Substitutions in an antibody Fv modelled against an Actinomycetota ATP-binding protein

Target, an ATP-binding protein from Actinomycetota: MEIKLGIADVAREISLETEASAEELGAQLKSALADDGILEITDTKGRKVLVPARRVGFIELGSAHARPVGFGAV

Starting Fv: VH: EVQLQESGAELMKPGASVKISCKATGYVSDKYIMEWIKQRPGHSLEWIGEIISWNGLIYYNEKVKGKVTFTADASSNTAYMQLSSLTSEDSAVYYCARIELGPAYWGQGTTLTVSS VL: DIELTQSPATLSVTPGDSVSLSCRASQSIYNFLHWYQQKSHESPRLLIKYANMLVSGIPSRFSGSGSGTDFTLSINSVETEDFGVYFCQQIVRTPLTFGGGTKLDIK

In silico complex, binder last:
């Protein structure tokens, strides 16, 4: 699933692909907010995005799509 | 662009309460964090707390427990900080800072003097 | 609370010198550190966000580095307008504490 993060003090949205469901992301954000902690999201390439949960303005949920990576559309 | 205007300087007696305002004008976003910072003369900056527009959560520094209350009026783009039971230790400059999903802005500061 | 220790407390330099200001956190704050400049009788001004991201409109002679617990603000070729007090702030966990500041004075 592709997601976009809007973060306080960061002008560009952060885009990443994740295996997490919308429910899992919502639970992670809620838990991190309750703990005054960090939202940690690992993308499908193993990249980690860390952000203080208080600073996450939105998570935009998209649909999962096959993306062309030098091989054309699937 | 946003401009922040804080209310004017205040001279107060011990035991009173005061409400400091921070008005945002210009092209404001409805997604922001409003932070309040205290600075006593000759001291560092002290984070008082914040109110978050998109979820309504409010965080206070434990040091100000029971002294400070944050409110906001979305229709006027104005945030407020009320300080109660004033003492001389509350004499300081108080800044508001508006942190949007991109830029951040600071008010000019409100000087509070608490004196007998 | 996360404690930030800034050193030195005061740094006296001649315009044109290059300087480094230190900020150390009592525990890891990853890269969640901001740097501010405050001139006399003015509001703080954000210079660097997230340890190394220069704020738009801030001169390129300012740069930030570090992660974890040790952070540095560097000023290449100090100008007379740079004199003032510099604060670091961690933004990882409330209270969002500031360091004690480093005063940059003219020699």
């Amino acid at each position: 699933m592709e997601i976009k993060l809007g973060i306080a003090d960061v002008a560009r949205e952060i885009s990443l692909e994740t295996e997490a469901s919308a429910e899992e992301l919502g639970a992670q954000l809620k838990s991190a907010l309750a703990d005054d902690g960090i939202l940690e999201i690992t993308d499908t390439k193993g990249r980690k995005v860390l952000v203080p949960a208080r600073r996450v303005g939105f998570i935009e949920l998209g649909s999962a799509h096959a993306r062309p990576v030098g091989f054309g559309a699937v | 662009e946003v401009q922040l205007q804080e209310s004017g300087a205040e001279l107060m007696k011990p035991g009173a309460s005061v409400k400091i305002s921070c008005k945002a004008t210009g092209y404001v976003s409805d997604k922001y964090i409003m932070e309040w910072i205290k600075q006593r003369p000759g001291h560092s900056l002290e984070w008082i707390g914040e109110i978050i527009s998109w979820n309504g959560l409010i965080y206070y520094n434990e040091k100000v427990k029971g002294k400070v209350t944050f409110t906001a009026d979305a229709s006027s783009n104005t945030a407020y900080m009320q300080l109660s039971s004033l003492t001389s230790e509350d004499s300081a400059v108080y800044y508001c800072a508006r942190i949007e999903l991109g830029p951040a802005y600071w008010g000019q500061g409100t000087t509070l003097t608490v004196s007998s | 609370d996360i404690e930030l220790t800034q050193s030195p407390a005061t740094l006296s330099v001649t315009p044109g010198d290059s300087v480094s200001l230190s900020c150390r956190a009592s525990q890891s704050i990853y890269n969640f550190l901001h740097w501010y400049q405050q001139k006399s009788h003015e509001s703080p001004r954000l210079l660097i966000k997230y340890a190394n991201m220069l704020v738009s409109g801030i001169p390129s002679r300012f740069s930030g580095s570090g992660s974890g617990t040790d952070f540095t603000l560097s000023i290449n070729s100090v100008e007379t307008e740079d004199f003032g007090v510099y604060f670091c702030q961690q933004i990882v966990r409330t209270p969002l504490t500031f360091g004690g500041g480093t005063k940059l004075d003219i020699k």

The site comprised target strands and adjoining loops, with Asp9, Asp36, Arg54 and Arg55 lying among nonpolar residues such as Ile7, Ile38 and Phe58. Residues are numbered sequentially along each chain, and those not labelled heavy-chain or light-chain belong to the target. All structures and binding effects were computed and would need experimental confirmation. Each step was compared with the parent, the best design up to that point.

The first step combined heavy-chain N55H/I99V with light-chain A51T/V92F. Heavy-chain Asn55 had grazed Leu33 and heavy-chain Ile99 had packed against Ala8 and Asp9, while light-chain Val92 had rested on Ile38 and light-chain Ala51 had no stable contact. There was reason to expect weaker binding. No reliable binding geometry emerged, and no single substitution could be blamed.

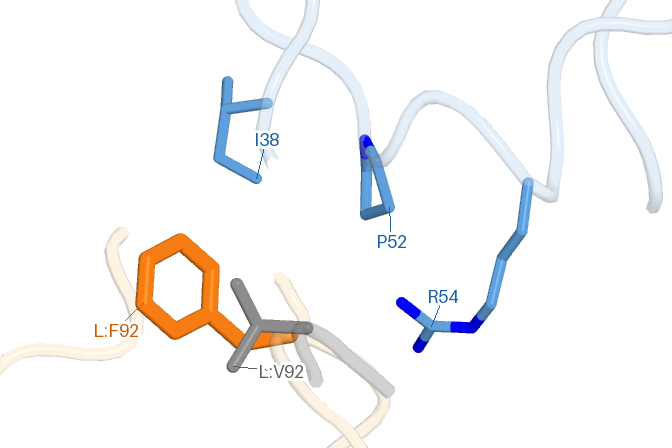
Light-chain V92F near Ile38, Pro52 and Arg54, with the old side chain gray, the new one orange and target residues blue. The close-ups each come from a single predicted structure, whose polar contacts are dashed; some don't hold up in repeat predictions, and the text doesn't count them.

Heavy-chain K31R replaced a lysine that had no persistent target contact. It likely left complex formation unaffected and was not kept. The arginine hydrogen-bonded to the Gly57 backbone, but light-chain Arg93 lost its packing on Asp36, possibly offsetting the gain.

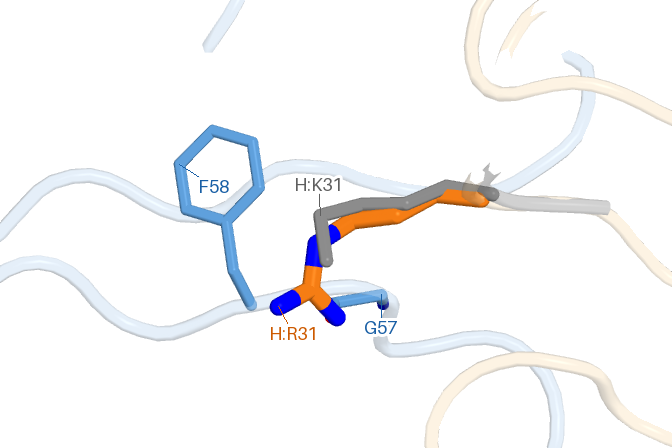
Heavy-chain K31R near Gly57 and Phe58.

Next came heavy-chain K31R/A104V with light-chain I91L/V92S. Heavy-chain Ala104 had only brushed Asp9. Light-chain Ile91 had packed on Arg55 and bonded to Arg54 through its backbone, and light-chain Val92 had contacted Ile38. With these in place, predicted binding was stronger, and this design became the parent. Heavy-chain Arg31 again reached Gly57, and heavy-chain Val104 packed on Asp9. Light-chain Leu91 kept the backbone bond, while light-chain Ser92 made only glancing contacts. Since K31R alone had been neutral, the other substitutions probably contributed, but none was isolated.

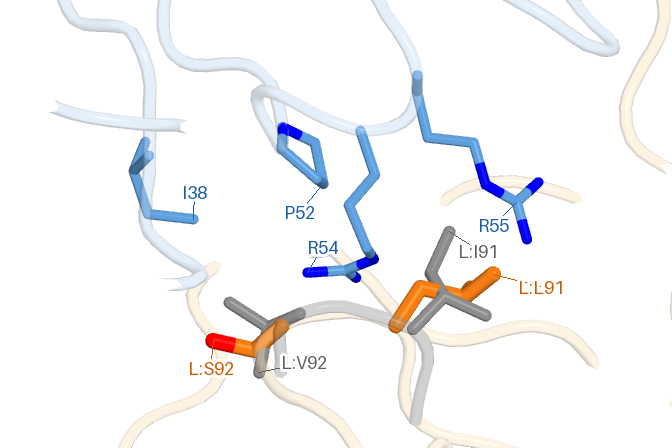
Light-chain I91L/V92S near Ile38, Pro52, Arg54 and Arg55.

Heavy-chain I99H replaced the isoleucine lying against Ala8 and Asp9. With it installed, the Fv was predicted to be a superior binder, and it became the parent. The histidine both packed on Asp9 and hydrogen-bonded to it, probably suiting the carboxylate better than a hydrocarbon could. Heavy-chain Leu101 also gained contact with Gly6 and Gly57, although the salt bridge from heavy-chain Glu35 to Arg55 was lost.

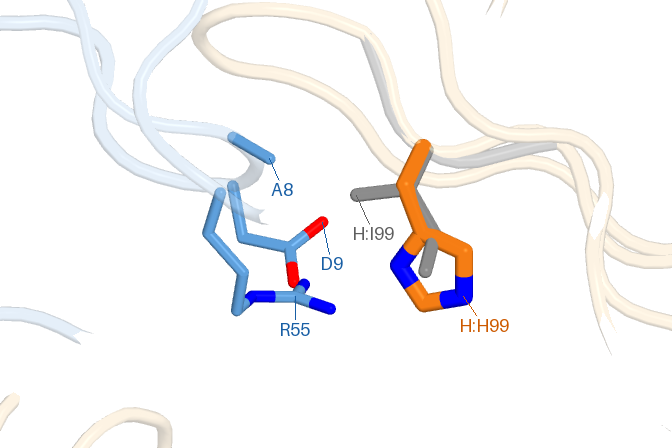
Heavy-chain I99H near Ala8, Asp9 and Arg55.

Heavy-chain H99A/L101F/G102A was then paired with light-chain L91E. Heavy-chain His99 had bonded to Asp9, heavy-chain Leu101 had covered Gly6, Ile7, Gly57 and Phe58, and heavy-chain Gly102 had skirted the Asp9 loop. Light-chain Leu91 had contacted Arg54 and Arg55. The set amounted to a large predicted loss for binding. The complex could not be modelled with confidence. Removing an Asp9 partner or crowding the heavy-chain loop might have been responsible, but the effects were inseparable.

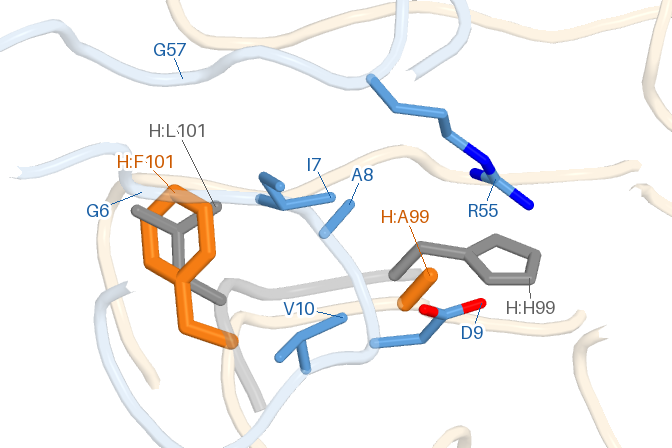
Heavy-chain H99A/L101F near Gly6, Ile7, Ala8, Asp9, Arg55 and Gly57.

Light-chain T94Y replaced a threonine that packed on Asp36 and Arg54 and bonded to Asp36 through both backbone and side chain. There was reason to expect much weaker binding. Tyrosine kept the packing and backbone bond but lost the side-chain bond, and heavy-chain Tyr59 lost contact with Arg54. The ring probably held its hydroxyl too far out and disturbed its neighbours.

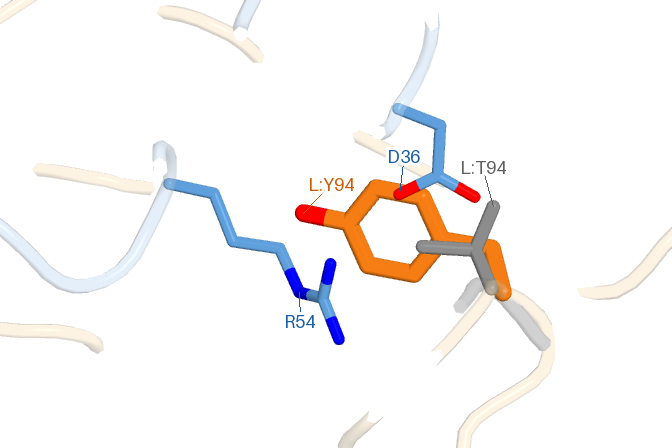
Light-chain T94Y near Asp36 and Arg54.

Heavy-chain G102N added a side chain where glycine had lightly touched Ile7, Asp9, Val10 and Ala11. It likely disfavored complex formation, and by a wide margin. Asparagine packed on Ala11, while heavy-chain Leu101 gained a backbone bond to Val10 but left Gly6 and Gly57. This shift suggested that the loop needed glycine's small size or flexibility to seat properly.

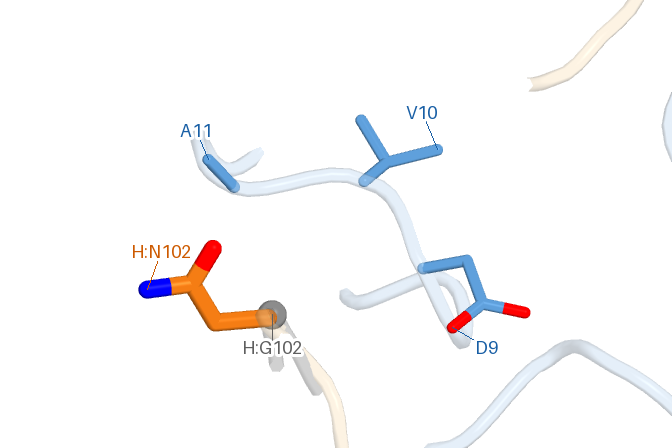
Heavy-chain G102N near Asp9, Val10 and Ala11.

Heavy-chain Y59W enlarged an aromatic residue that lay against Arg54. With it in place, computed binding was about the same, and the parent was retained. Tryptophan kept that contact and also reached Asp36, so either ring apparently sufficed.

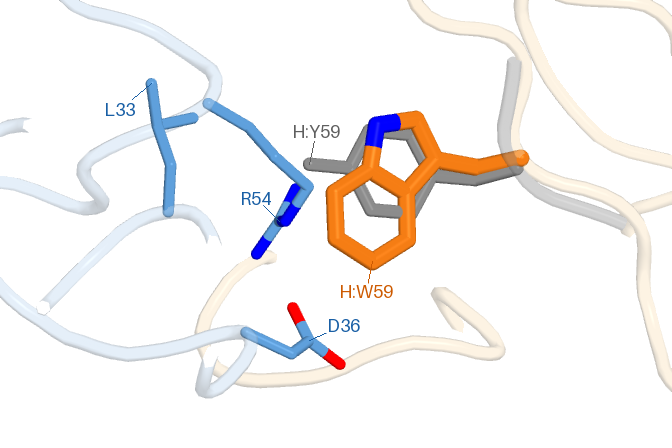
Heavy-chain Y59W near Leu33, Asp36 and Arg54.

Light-chain Y50S removed a ring that packed on Val10, with a hydroxyl group available for hydrogen bonding; in the parent, this tyrosine bonded to Arg55 and the Ala8 backbone. The variant was predicted to be an equivalent binder and was not adopted. Serine made no lasting contact, implying that the tyrosine's interactions had brought little net benefit.

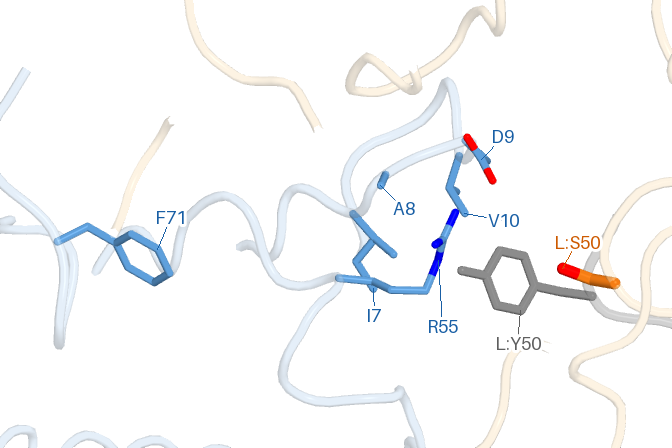
Light-chain Y50S near Ala8, Asp9, Val10 and Arg55.

Light-chain L91S shortened the leucine that packed on Arg55 and bonded to Arg54 through its backbone. This was a large predicted loss for binding. Serine kept the backbone bond but not the packing, and light-chain His34 lost its bond to Asp9, although heavy-chain Glu35 regained its salt bridge. Nonpolar bulk here may have supported the surrounding polar contacts.

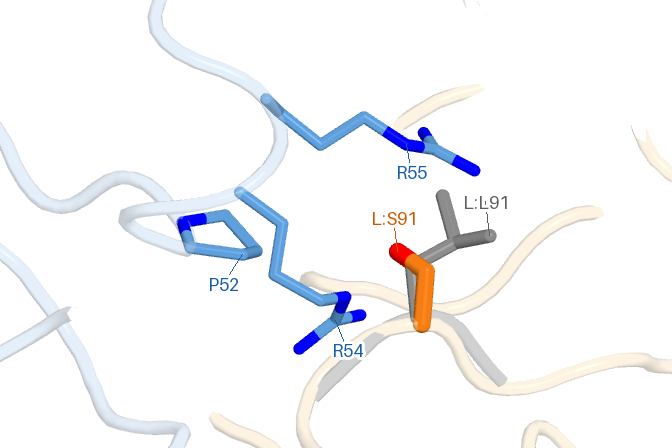
Light-chain L91S near Pro52, Arg54 and Arg55.

The next step joined heavy-chain R31E/H99I to light-chain M53Q/S92L. Heavy-chain Arg31 and His99 had bonded to Gly57 and Asp9, respectively. Light-chain Met53 had grazed Val10, and light-chain Ser92 had brushed Asp36, Ile38 and Arg54. There was reason to expect far weaker binding. Both heavy-chain hydrogen bonds disappeared and light-chain Gln53 made no steady contact, while light-chain Leu92 packed on Ile38 and bonded to Arg54 through its backbone. Reversing the favorable I99H probably contributed, though its share was unknown.

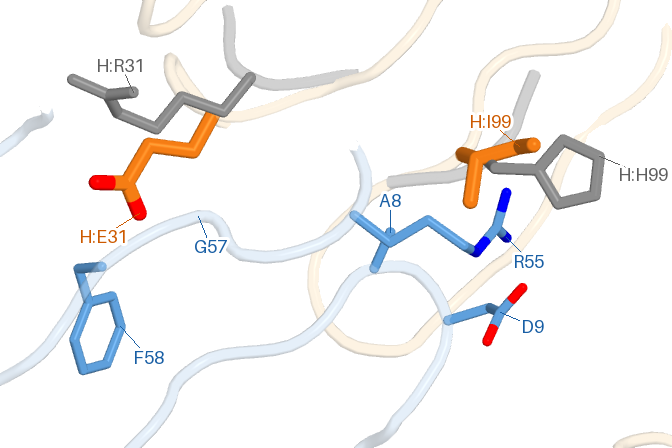
Heavy-chain R31E/H99I near Ala8, Asp9, Gly57 and Phe58.

Heavy-chain N55K changed an asparagine in marginal contact with Leu33. It likely disfavored complex formation. Lysine touched Leu33 just as lightly, so the contacts did not explain the decline.

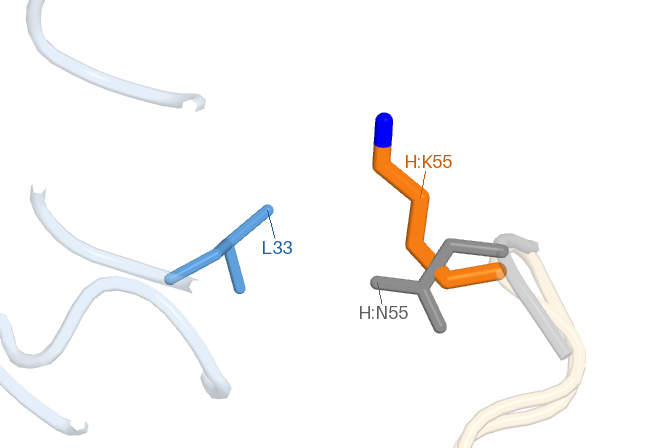
Heavy-chain N55K near Leu33.

Heavy-chain L57K replaced another residue that only skimmed Leu33. With it in place, predicted binding matched that of the parent, which was kept. The lysine found no stable partner, consistent with a tolerant position at the interface edge.

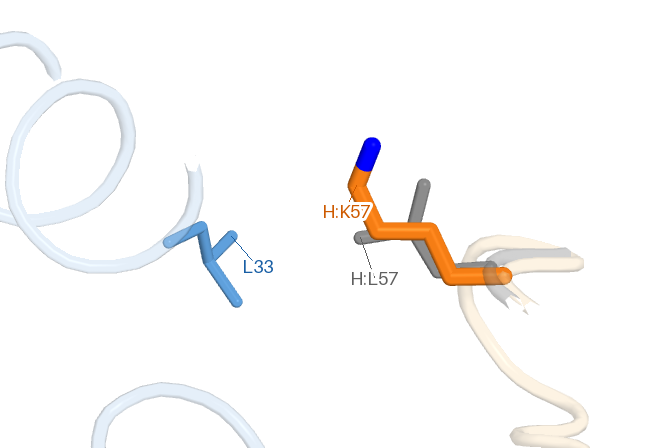
Heavy-chain L57K near Leu33.

Light-chain R93T removed an arginine that hydrogen-bonded to the backbones of Asp35 and Asp36. The resulting Fv was predicted to be an equivalent binder and was not carried forward. Threonine merely brushed Asp36 and Arg54, suggesting that those bonds had added little, perhaps because water could replace them.

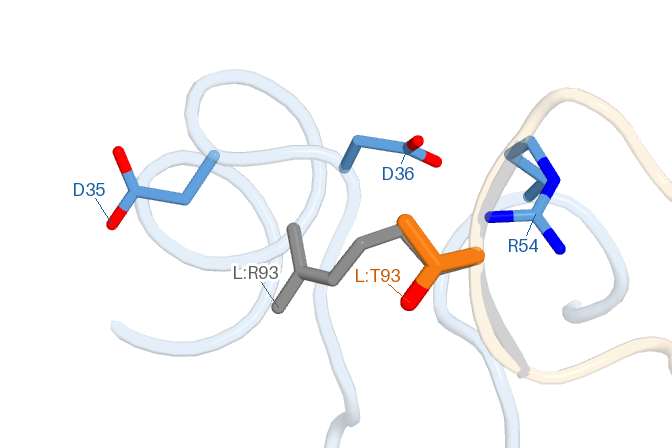
Light-chain R93T near Asp35, Asp36 and Arg54.

Light-chain T94K revisited the threonine that bonded to Asp36 and packed on Asp36 and Arg54. It was a predicted loss for binding. Like tyrosine, lysine preserved the backbone bond and packing but lost the side-chain bond, and it formed no salt bridge. A short, well-placed hydroxyl thus appeared to suit Asp36 better than a long, positively charged side chain.

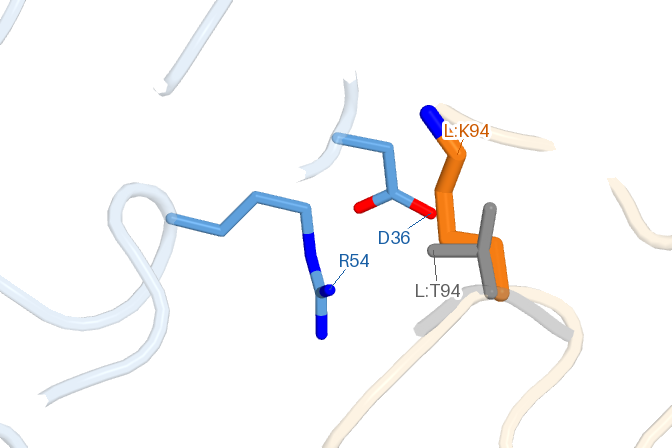
Light-chain T94K near Asp36 and Arg54.

Light-chain Y50D replaced the tyrosine that contacted Ala8, Val10 and Arg55. There was reason to expect stronger binding, and this design became the parent. Aspartate formed a salt bridge with Arg55, while light-chain Leu91 lost its packing on that residue. Because serine had been neutral here, the gain probably came from charge pairing rather than removal of the ring.

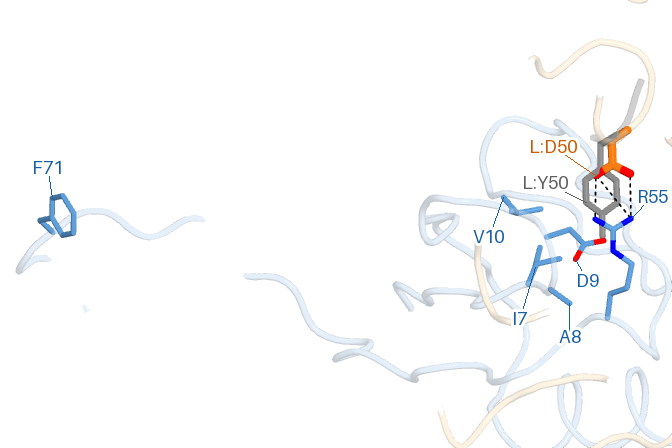
Light-chain Y50D near Ala8, Asp9, Val10 and Arg55.

The best design carried heavy-chain K31R/I99H/A104V and light-chain Y50D/I91L/V92S. Its interface was modelled with confidence, and it was predicted to bind far better than the starting Fv.

Final Fv: VH: EVQLQESGAELMKPGASVKISCKATGYVSDRYIMEWIKQRPGHSLEWIGEIISWNGLIYYNEKVKGKVTFTADASSNTAYMQLSSLTSEDSAVYYCARHELGPVYWGQGTTLTVSS VL: DIELTQSPATLSVTPGDSVSLSCRASQSIYNFLHWYQQKSHESPRLLIKDANMLVSGIPSRFSGSGSGTDFTLSINSVETEDFGVYFCQQLSRTPLTFGGGTKLDIK

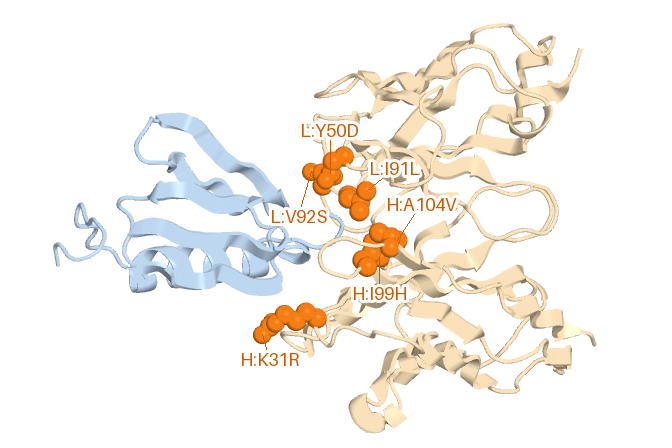
The final complex, with the target pale blue, the Fv pale orange and side chains differing from the start as orange spheres.

Overall, the predictions favored well-placed partners for the target's charged residues: heavy-chain His99 for Asp9, light-chain Thr94 for Asp36 and light-chain Asp50 for Arg55. They also favored glycine at heavy-chain 102 and a branched nonpolar side chain at light-chain 91. Heavy-chain Glu50 paired with Arg54, light-chain His34 and Lys49 bonded to Asp9, and heavy-chain Trp54 and Leu101 and light-chain Tyr30 and Phe32 supplied packing, though none was tested alone. Heavy-chain 57 and 59 and light-chain 93 tolerated the substitutions tried. The predictions argued against long or bulky residues at light-chain 94, serine at light-chain 91, asparagine at heavy-chain 102 and lysine at heavy-chain 55.